# Side-chain substitutions in a minibinder against a bacterial RNA-binding protein

The surface covered by the binder comprised a helical patch and a neighbouring loop on its target, a bacterial RNA-binding protein. The helix presented aliphatic side chains and an aspartate, while the loop offered hydrophobic side chains, accessible backbone and a run of basic residues.

Target sequence: MNANFLEGTFQLRSDYIPLCDLLKICDIAETGGEAGLLIIDGEVMVDGEVELRKRAKIRAGQVVSGDGFRIHIAPAP

Starting sequence of the 82-residue minibinder: SLEELQLRFARRAVRFLQEAKREGYSNEEIARRIREIISELASSPGEARALLELAAFFVDVFFGPDATPEQHEEVERMGAAQ

A model of the two together, with the target as the first chain:
Amino acid sequence: MNANFLEGTFQLRSDYIPLCDLLKICDIAETGGEAGLLIIDGEVMVDGEVELRKRAKIRAGQVVSGDGFRIHIAPAP
Amino acid sequence: SLEELQLRFARRAVRFLQEAKREGYSNEEIARRIREIISELASSPGEARALLELAAFFVDVFFGPDATPEQHEEVERMGAAQ
């Protein structure tokens, strides 16, 4: 297992989570500002395509990825 | 000054983002062009970071789900500034 690679599943609490909040809660970024910088710099993909909107609504079934991470999005219970 | 730098960036970035929205440019093209504009204008890492933050705000206004009509108008005025 590569110790520097995060892969896991994030379970939504509601219908969606904003992309920048997801990166914070998964500890990929420490702050919303840092999350926003990763996103605008083109470092974050949603379903394999670069996403530049830090407030993009991320929903169940999507995959959020970048260098060193891959997060699968599960629906709320 | 930093303010003058930010205004020069805003004019170029907003004009480009208007075109990007109108023409349907890919996110990869948008990210690349924004970095190009920043590299042409910023002369330090601190300046580059400040411009990236402004770019994130502009992109959210043009393409994001939460922008208000007032934010759209403000950003478009910045792109028309001298």

All structures and binding effects were computed rather than measured and, however plausible, remain predictions.

The binder's second and third helices lay against target Leu37, Ile40 and Asp41 in the helical patch and, with the binder loop that follows them, met the target loop from Val50 to Lys57. Each trial modified the best design so far, termed the baseline, and was compared with it.

## 1. Gln18Arg

Gln18, in the binder's first helix, made no persistent contact with the target. Predicted affinity following Gln18Arg turned out essentially unchanged. The arginine did not engage the target either, and the starting design remained the baseline.

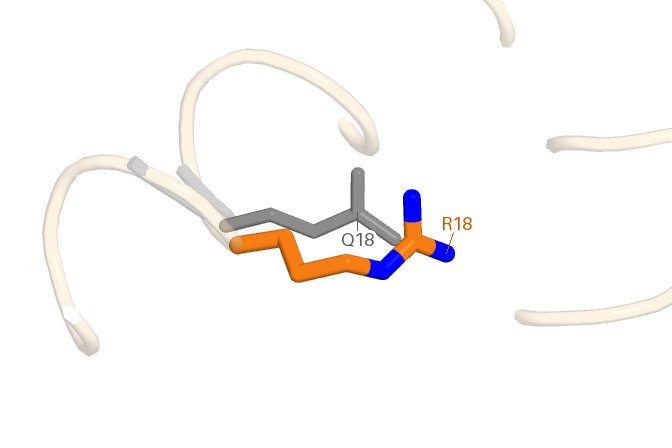
Gln18Arg, with the old side chain in gray and the new in orange; target residues, blue in other close-ups, are too distant to be drawn. In every panel, a dashed line is a polar contact in that particular model; the text follows the consensus of the predictions, so the two can differ.

## 2. Arg35Lys

Arg35, in the binder's second helix, formed a salt bridge with target Asp41 and a hydrogen bond to its backbone. Arg35Lys yielded a binder predicted to be about equivalent to the baseline and was not retained. Lysine kept the hydrogen bond without the salt bridge, and binder Phe63 gained a backbone hydrogen bond with target Arg53. Either cation apparently suited this position.

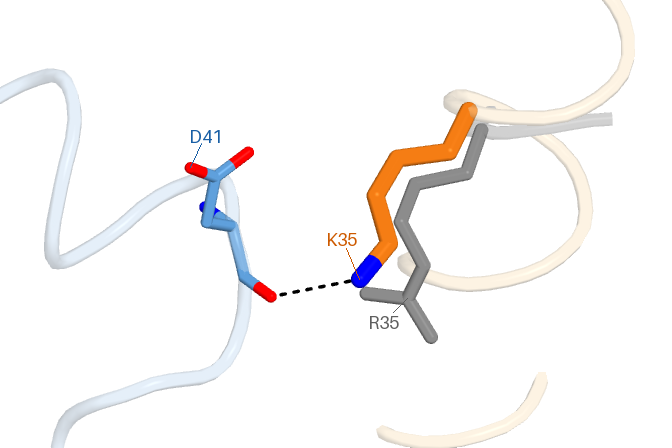
Arg35Lys beside target Asp41.

## 3. Ala56Phe

Ala56, in the binder's third helix, rested against target Ile40. Binding was modelled for Ala56Phe, which weakened it. The variant could not be placed reliably on the target, suggesting that a phenyl ring needed more room than this site allowed.

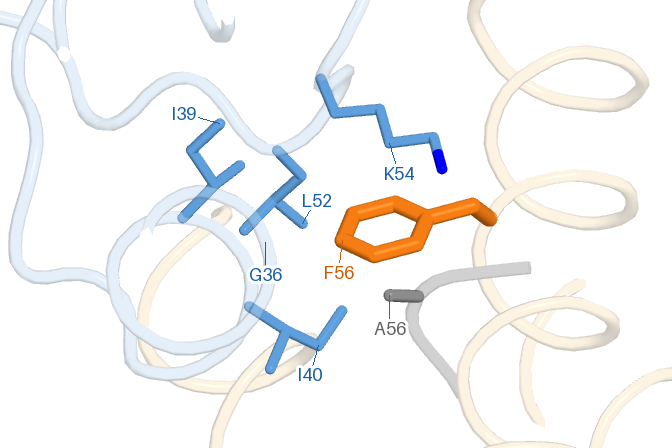
Ala56Phe among target Gly36, Ile39, Ile40, Leu52 and Lys54.

## 4. Gln71Glu

Gln71, in the binder's fourth helix, had no lasting partner on the target. Versus the baseline, the Gln71Glu variant was predicted to be the stronger binder, and it was carried forward. Glu71 formed a salt bridge with target Arg55, and binder Asp60 gained one with the same residue. The added negative charge probably complemented the basic loop.

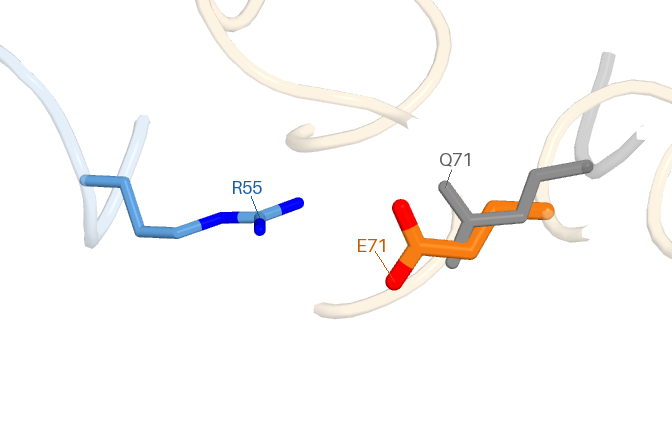
Gln71Glu beside target Arg55.

## 5. Arg49Val/Val59Phe

In the binder's third helix, Arg49 lay against target Leu37, and Val59 against target Ile40 and Leu52. Computed affinity following Arg49Val/Val59Phe turned out far lower. No dependable arrangement of the complex emerged. Phenylalanine may have crowded the hydrophobic contact, or the shorter Val49 may have fallen short of target Leu37, but the two effects could not be separated.

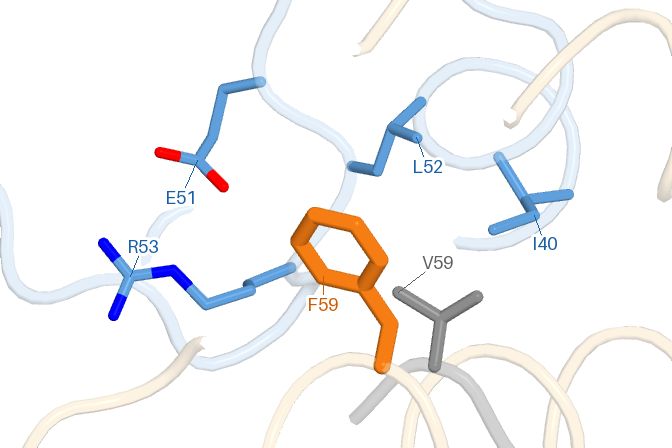
Val59Phe with target Ile40, Glu51, Leu52 and Arg53.

## 6. Asn27Leu

Asn27, in the binder's second helix, hydrogen-bonded to the backbone of target Val50 and touched target Val50 and Leu52. Asn27Leu yielded a far looser binder in the prediction. Its position on the target was uncertain. Leucine resembles asparagine in size, but its side chain cannot form hydrogen bonds, so it plausibly left a target backbone group unsatisfied.

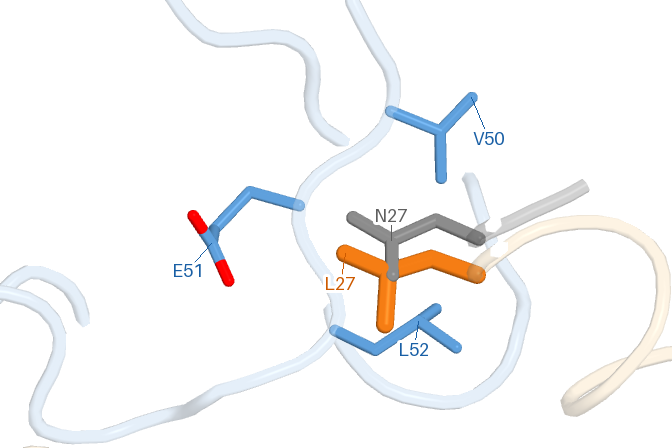
Asn27Leu with target Val50, Glu51 and Leu52.

## 7. Asn27His

The same binder asparagine, partner to the backbone of target Val50, was next replaced by histidine. Asn27His hurt predicted binding, and asparagine stayed. Histidine hydrogen-bonded to the backbones of target Val50 and Leu52 and touched both, along with target Glu51. These contacts did not explain the decline, although the larger ring may have fitted less comfortably than the amide.

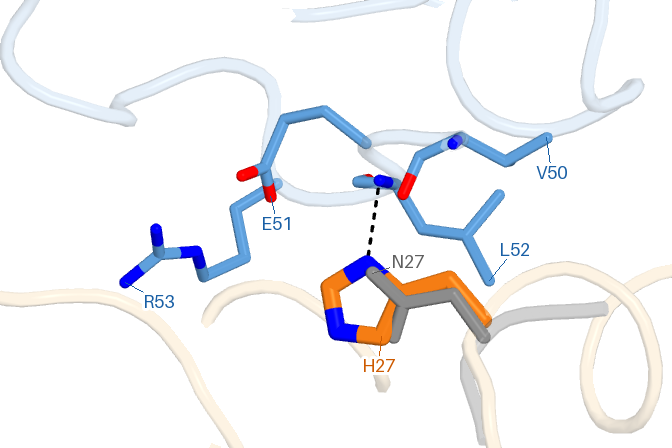
Asn27His with target Val50, Glu51, Leu52 and Arg53.

## 8. Gln18Arg/Ile38Val

Neither Gln18 in the binder's first helix nor Ile38 in its second touched the target consistently. Versus the baseline, the Gln18Arg/Ile38Val variant was predicted to be much the stronger binder, and both substitutions joined Gln71Glu. Neither new residue engaged the target, so contacts offered no explanation. The neutral result for Gln18Arg in trial 1 pointed toward Ile38Val, perhaps acting through the binder's internal packing, but it was never tested alone.

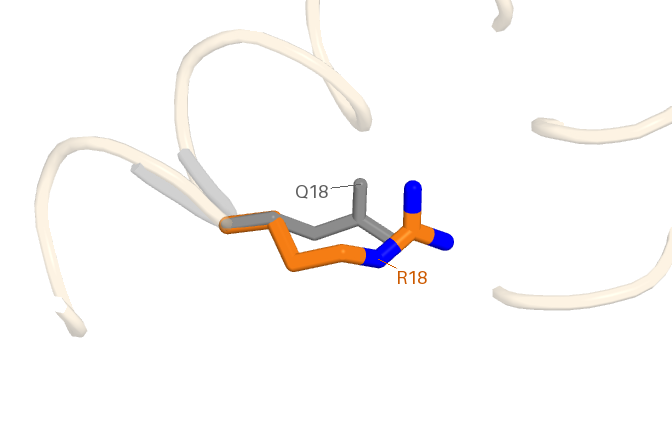
Gln18Arg in the Gln18Arg/Ile38Val variant, with no target residue near enough to be drawn.

## 9. Val59Leu

Binder Val59, which met target Ile40 and Leu52, was here substituted alone. Predicted affinity following Val59Leu turned out far lower. The complex no longer had a well-defined geometry. Since leucine is also hydrophobic, this site probably depended on the compact, β-branched shape of valine.

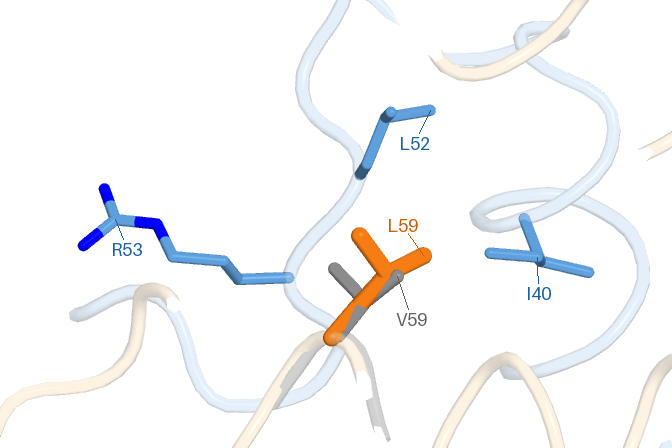
Val59Leu with target Ile40, Leu52 and Arg53.

## 10. Leu52Tyr/Ala55Val

In the third helix, the binder's own Leu52 leaned on target Ile40, which binder Ala55 only grazed. Leu52Tyr/Ala55Val yielded a binder expected to hold the target far more loosely. No trustworthy binding mode was found. Both substitutions added bulk near target Ile40, making crowding a reasonable inference, though neither could be blamed individually.

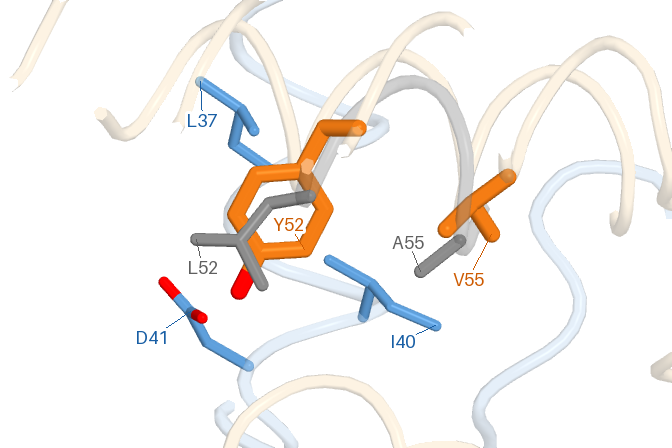
Leu52Tyr/Ala55Val laid onto the earlier design's pose, with target Leu37, Ile40 and Asp41.

## 11. Asp60Glu

Asp60, in the binder's third helix, lay against target Lys54 and Arg55, hydrogen-bonded to their backbones and formed a salt bridge with the latter. Binding was modelled for Asp60Glu, which neither clearly helped nor hurt, so aspartate stayed. Glutamate preserved the polar interactions and rested against target Arg53 and Arg55. Elsewhere, binder Ala31 lost contact with target Leu52, as did binder Pro65 and Asp66 with target Lys57. The carboxylate seemed to matter more than side-chain length.

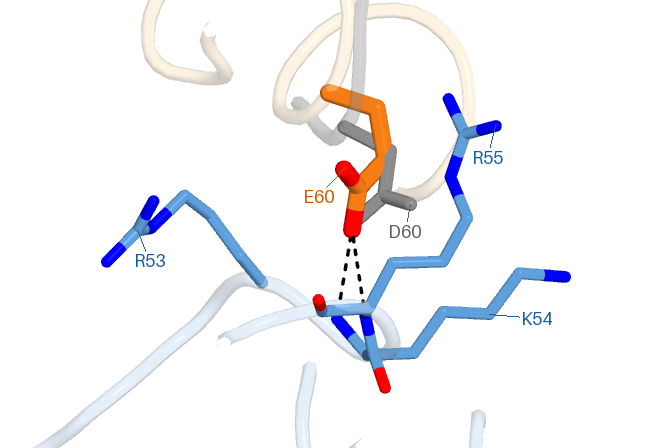
Asp60Glu with target Arg53, Lys54 and Arg55.

## 12. Gly64Leu

Gly64, in the loop after the binder's third helix, only brushed target Arg53. Versus the baseline, the Gly64Leu variant was predicted to bind far more strongly, and it became the new baseline. Leucine settled against target Arg53 and Arg55, while binder Pro65 lost its contact with target Lys57. Arginine has a nonpolar stem beneath its charged tip, and covering such surface probably accounted for the gain.

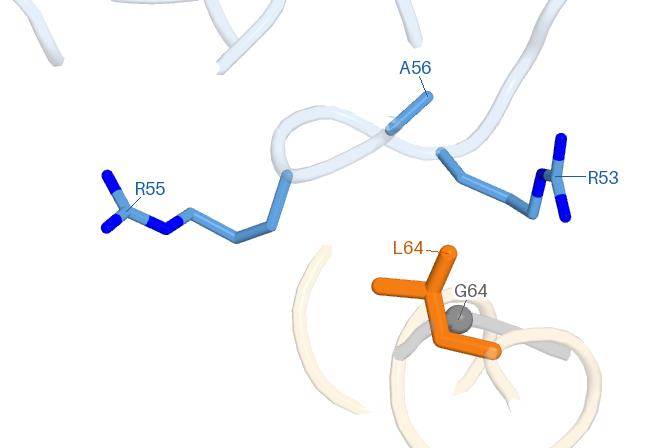
Gly64Leu with target Arg53, Arg55 and Ala56.

## 13. Val59Asp

Binder Val59 now touched target Arg53 as well as target Ile40 and Leu52. Computed affinity following Val59Asp turned out far lower. The variant had no reliable placement. Burying a carboxylate against aliphatic side chains was probably too costly, even with an arginine nearby.

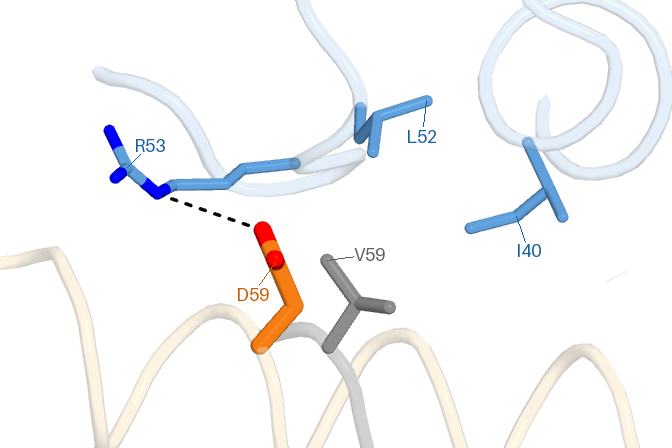
Val59Asp with target Ile40, Leu52 and Arg53.

## 14. Glu28Asn/Val59Ser

Glu28, in the binder's second helix, lay against target Val50, while binder Val59 met target Ile40, Leu52 and Arg53. Glu28Asn/Val59Ser yielded a far looser binder in the model. How it would sit on the target was unresolved. Serine, small and polar, plausibly gave up valine's hydrophobic fit, although Glu28Asn may also have contributed.

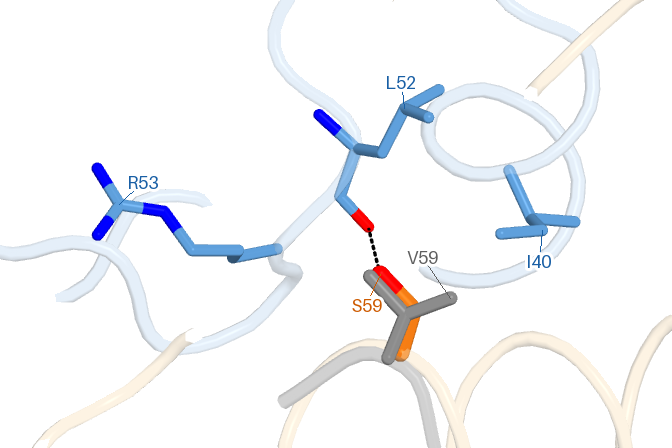
Val59Ser with target Ile40, Leu52 and Arg53.

## 15. Ile30Trp/Asp66Gln

Ile30, in the binder's second helix, touched target Leu52, and Asp66, in the binder loop, formed a salt bridge with target Lys57. Binding was modelled for Ile30Trp/Asp66Gln, which greatly impaired it. No new contacts could be assigned with confidence. The bulk of tryptophan, the loss of a charge facing the basic loop, or both could have been responsible.

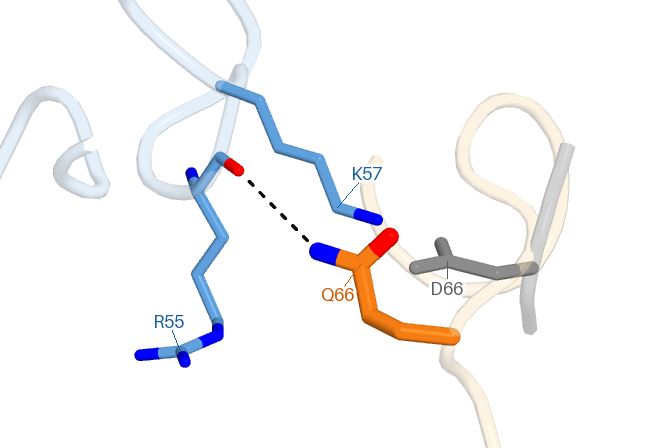
Asp66Gln with target Arg55 and Lys57.

## 16. Arg35Glu/Asp60Glu

Binder Arg35 hydrogen-bonded to the backbone of target Asp41, while binder Asp60 lay along target Arg53, Lys54 and Arg55, bonding to the backbones of the latter two. Versus the baseline, the Arg35Glu/Asp60Glu variant was predicted to be much the weaker binder. Glu60 kept those contacts and added a salt bridge with target Arg55, whereas Glu35 brought a negative charge close to target Asp41. Binder Ala56 gained contact with target Ile40, but binder Val59 and Asp66 parted from target Arg53 and Lys57, respectively. Because Asp60Glu had been neutral on an earlier baseline, repulsion at Glu35 was the likelier cause, though it was not isolated.

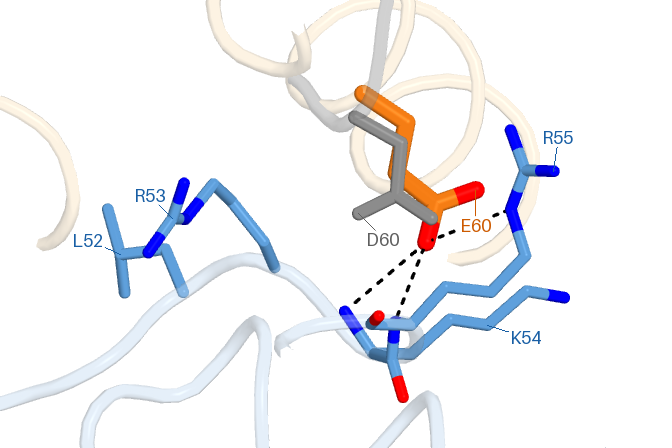
Asp60Glu with target Leu52, Arg53, Lys54 and Arg55.

## 17. Asp60Trp

Binder Asp60, hydrogen-bonded to the backbones of target Lys54 and Arg55, was replaced by tryptophan. Predicted affinity following Asp60Trp turned out far lower, and the baseline stood. The variant adopted no well-supported orientation. A bulky indole presumably could neither fit against the loop nor accept hydrogen bonds as aspartate and glutamate could.

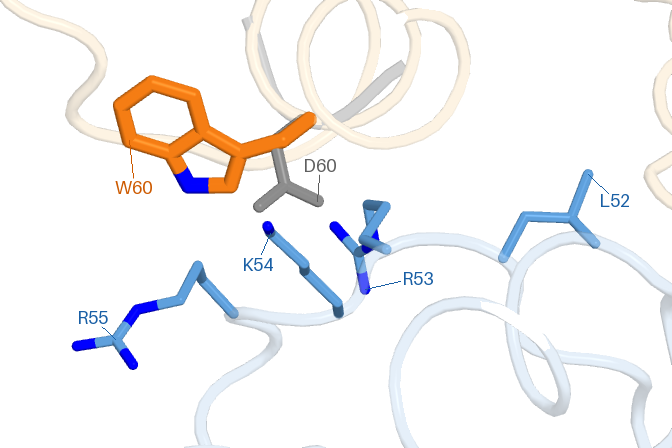
Asp60Trp laid onto the earlier design's pose, with target Leu52, Arg53, Lys54 and Arg55.

## The resulting design and the preferences of the target

The best design overall came from trial 12, carried Gln18Arg/Ile38Val/Gly64Leu/Gln71Glu, and was predicted to bind far more strongly than the start.

Its sequence was: SLEELQLRFARRAVRFLREAKREGYSNEEIARRIREIVSELASSPGEARALLELAAFFVDVFFLPDATPEEHEEVERMGAAQ

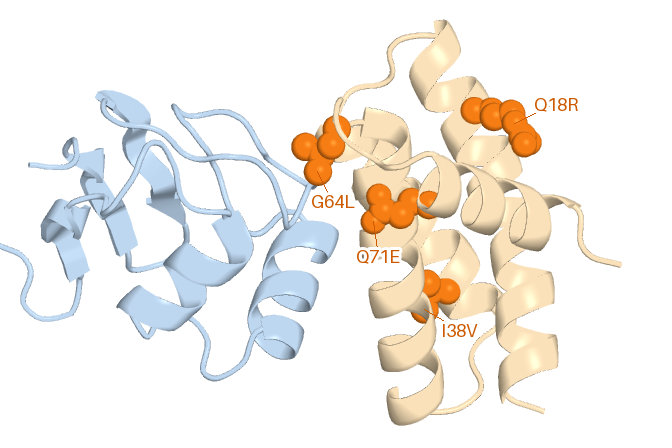
The whole final complex, with the target in pale blue, the binder in pale orange and side chains that differ from the start as orange spheres.

Its interface was modelled with confidence, yet of the substituted residues only Leu64 made steady contact there. The earlier salt bridge between binder Glu71 and target Arg55 was no longer evident, and the benefit of Gln18Arg/Ile38Val remained unexplained.

Against target Ile40 and Leu52, the predictions favored a close hydrophobic fit, with valine at binder position 59 and alanine at 56. Every variant with a larger, polar or charged residue at 59 fared far worse. Binder Glu28, Ile30, Arg49, Leu52 and Ala55 also met hydrophobic target residues, but were changed only in pairs, leaving their individual requirements uncertain.

Around this centre, the predictions favored asparagine at binder position 27 and a carboxylate at 60 to engage the target loop's backbone, and arginine or lysine at 35 beside target Asp41. Toward the target's basic residues, they favored leucine at binder position 64, glutamate at 71 and, less certainly, aspartate at 66. They disfavored added bulk near target Ile40 and Leu52, the loss of hydrogen bonds to the loop backbone and, probably, a negative charge facing target Asp41.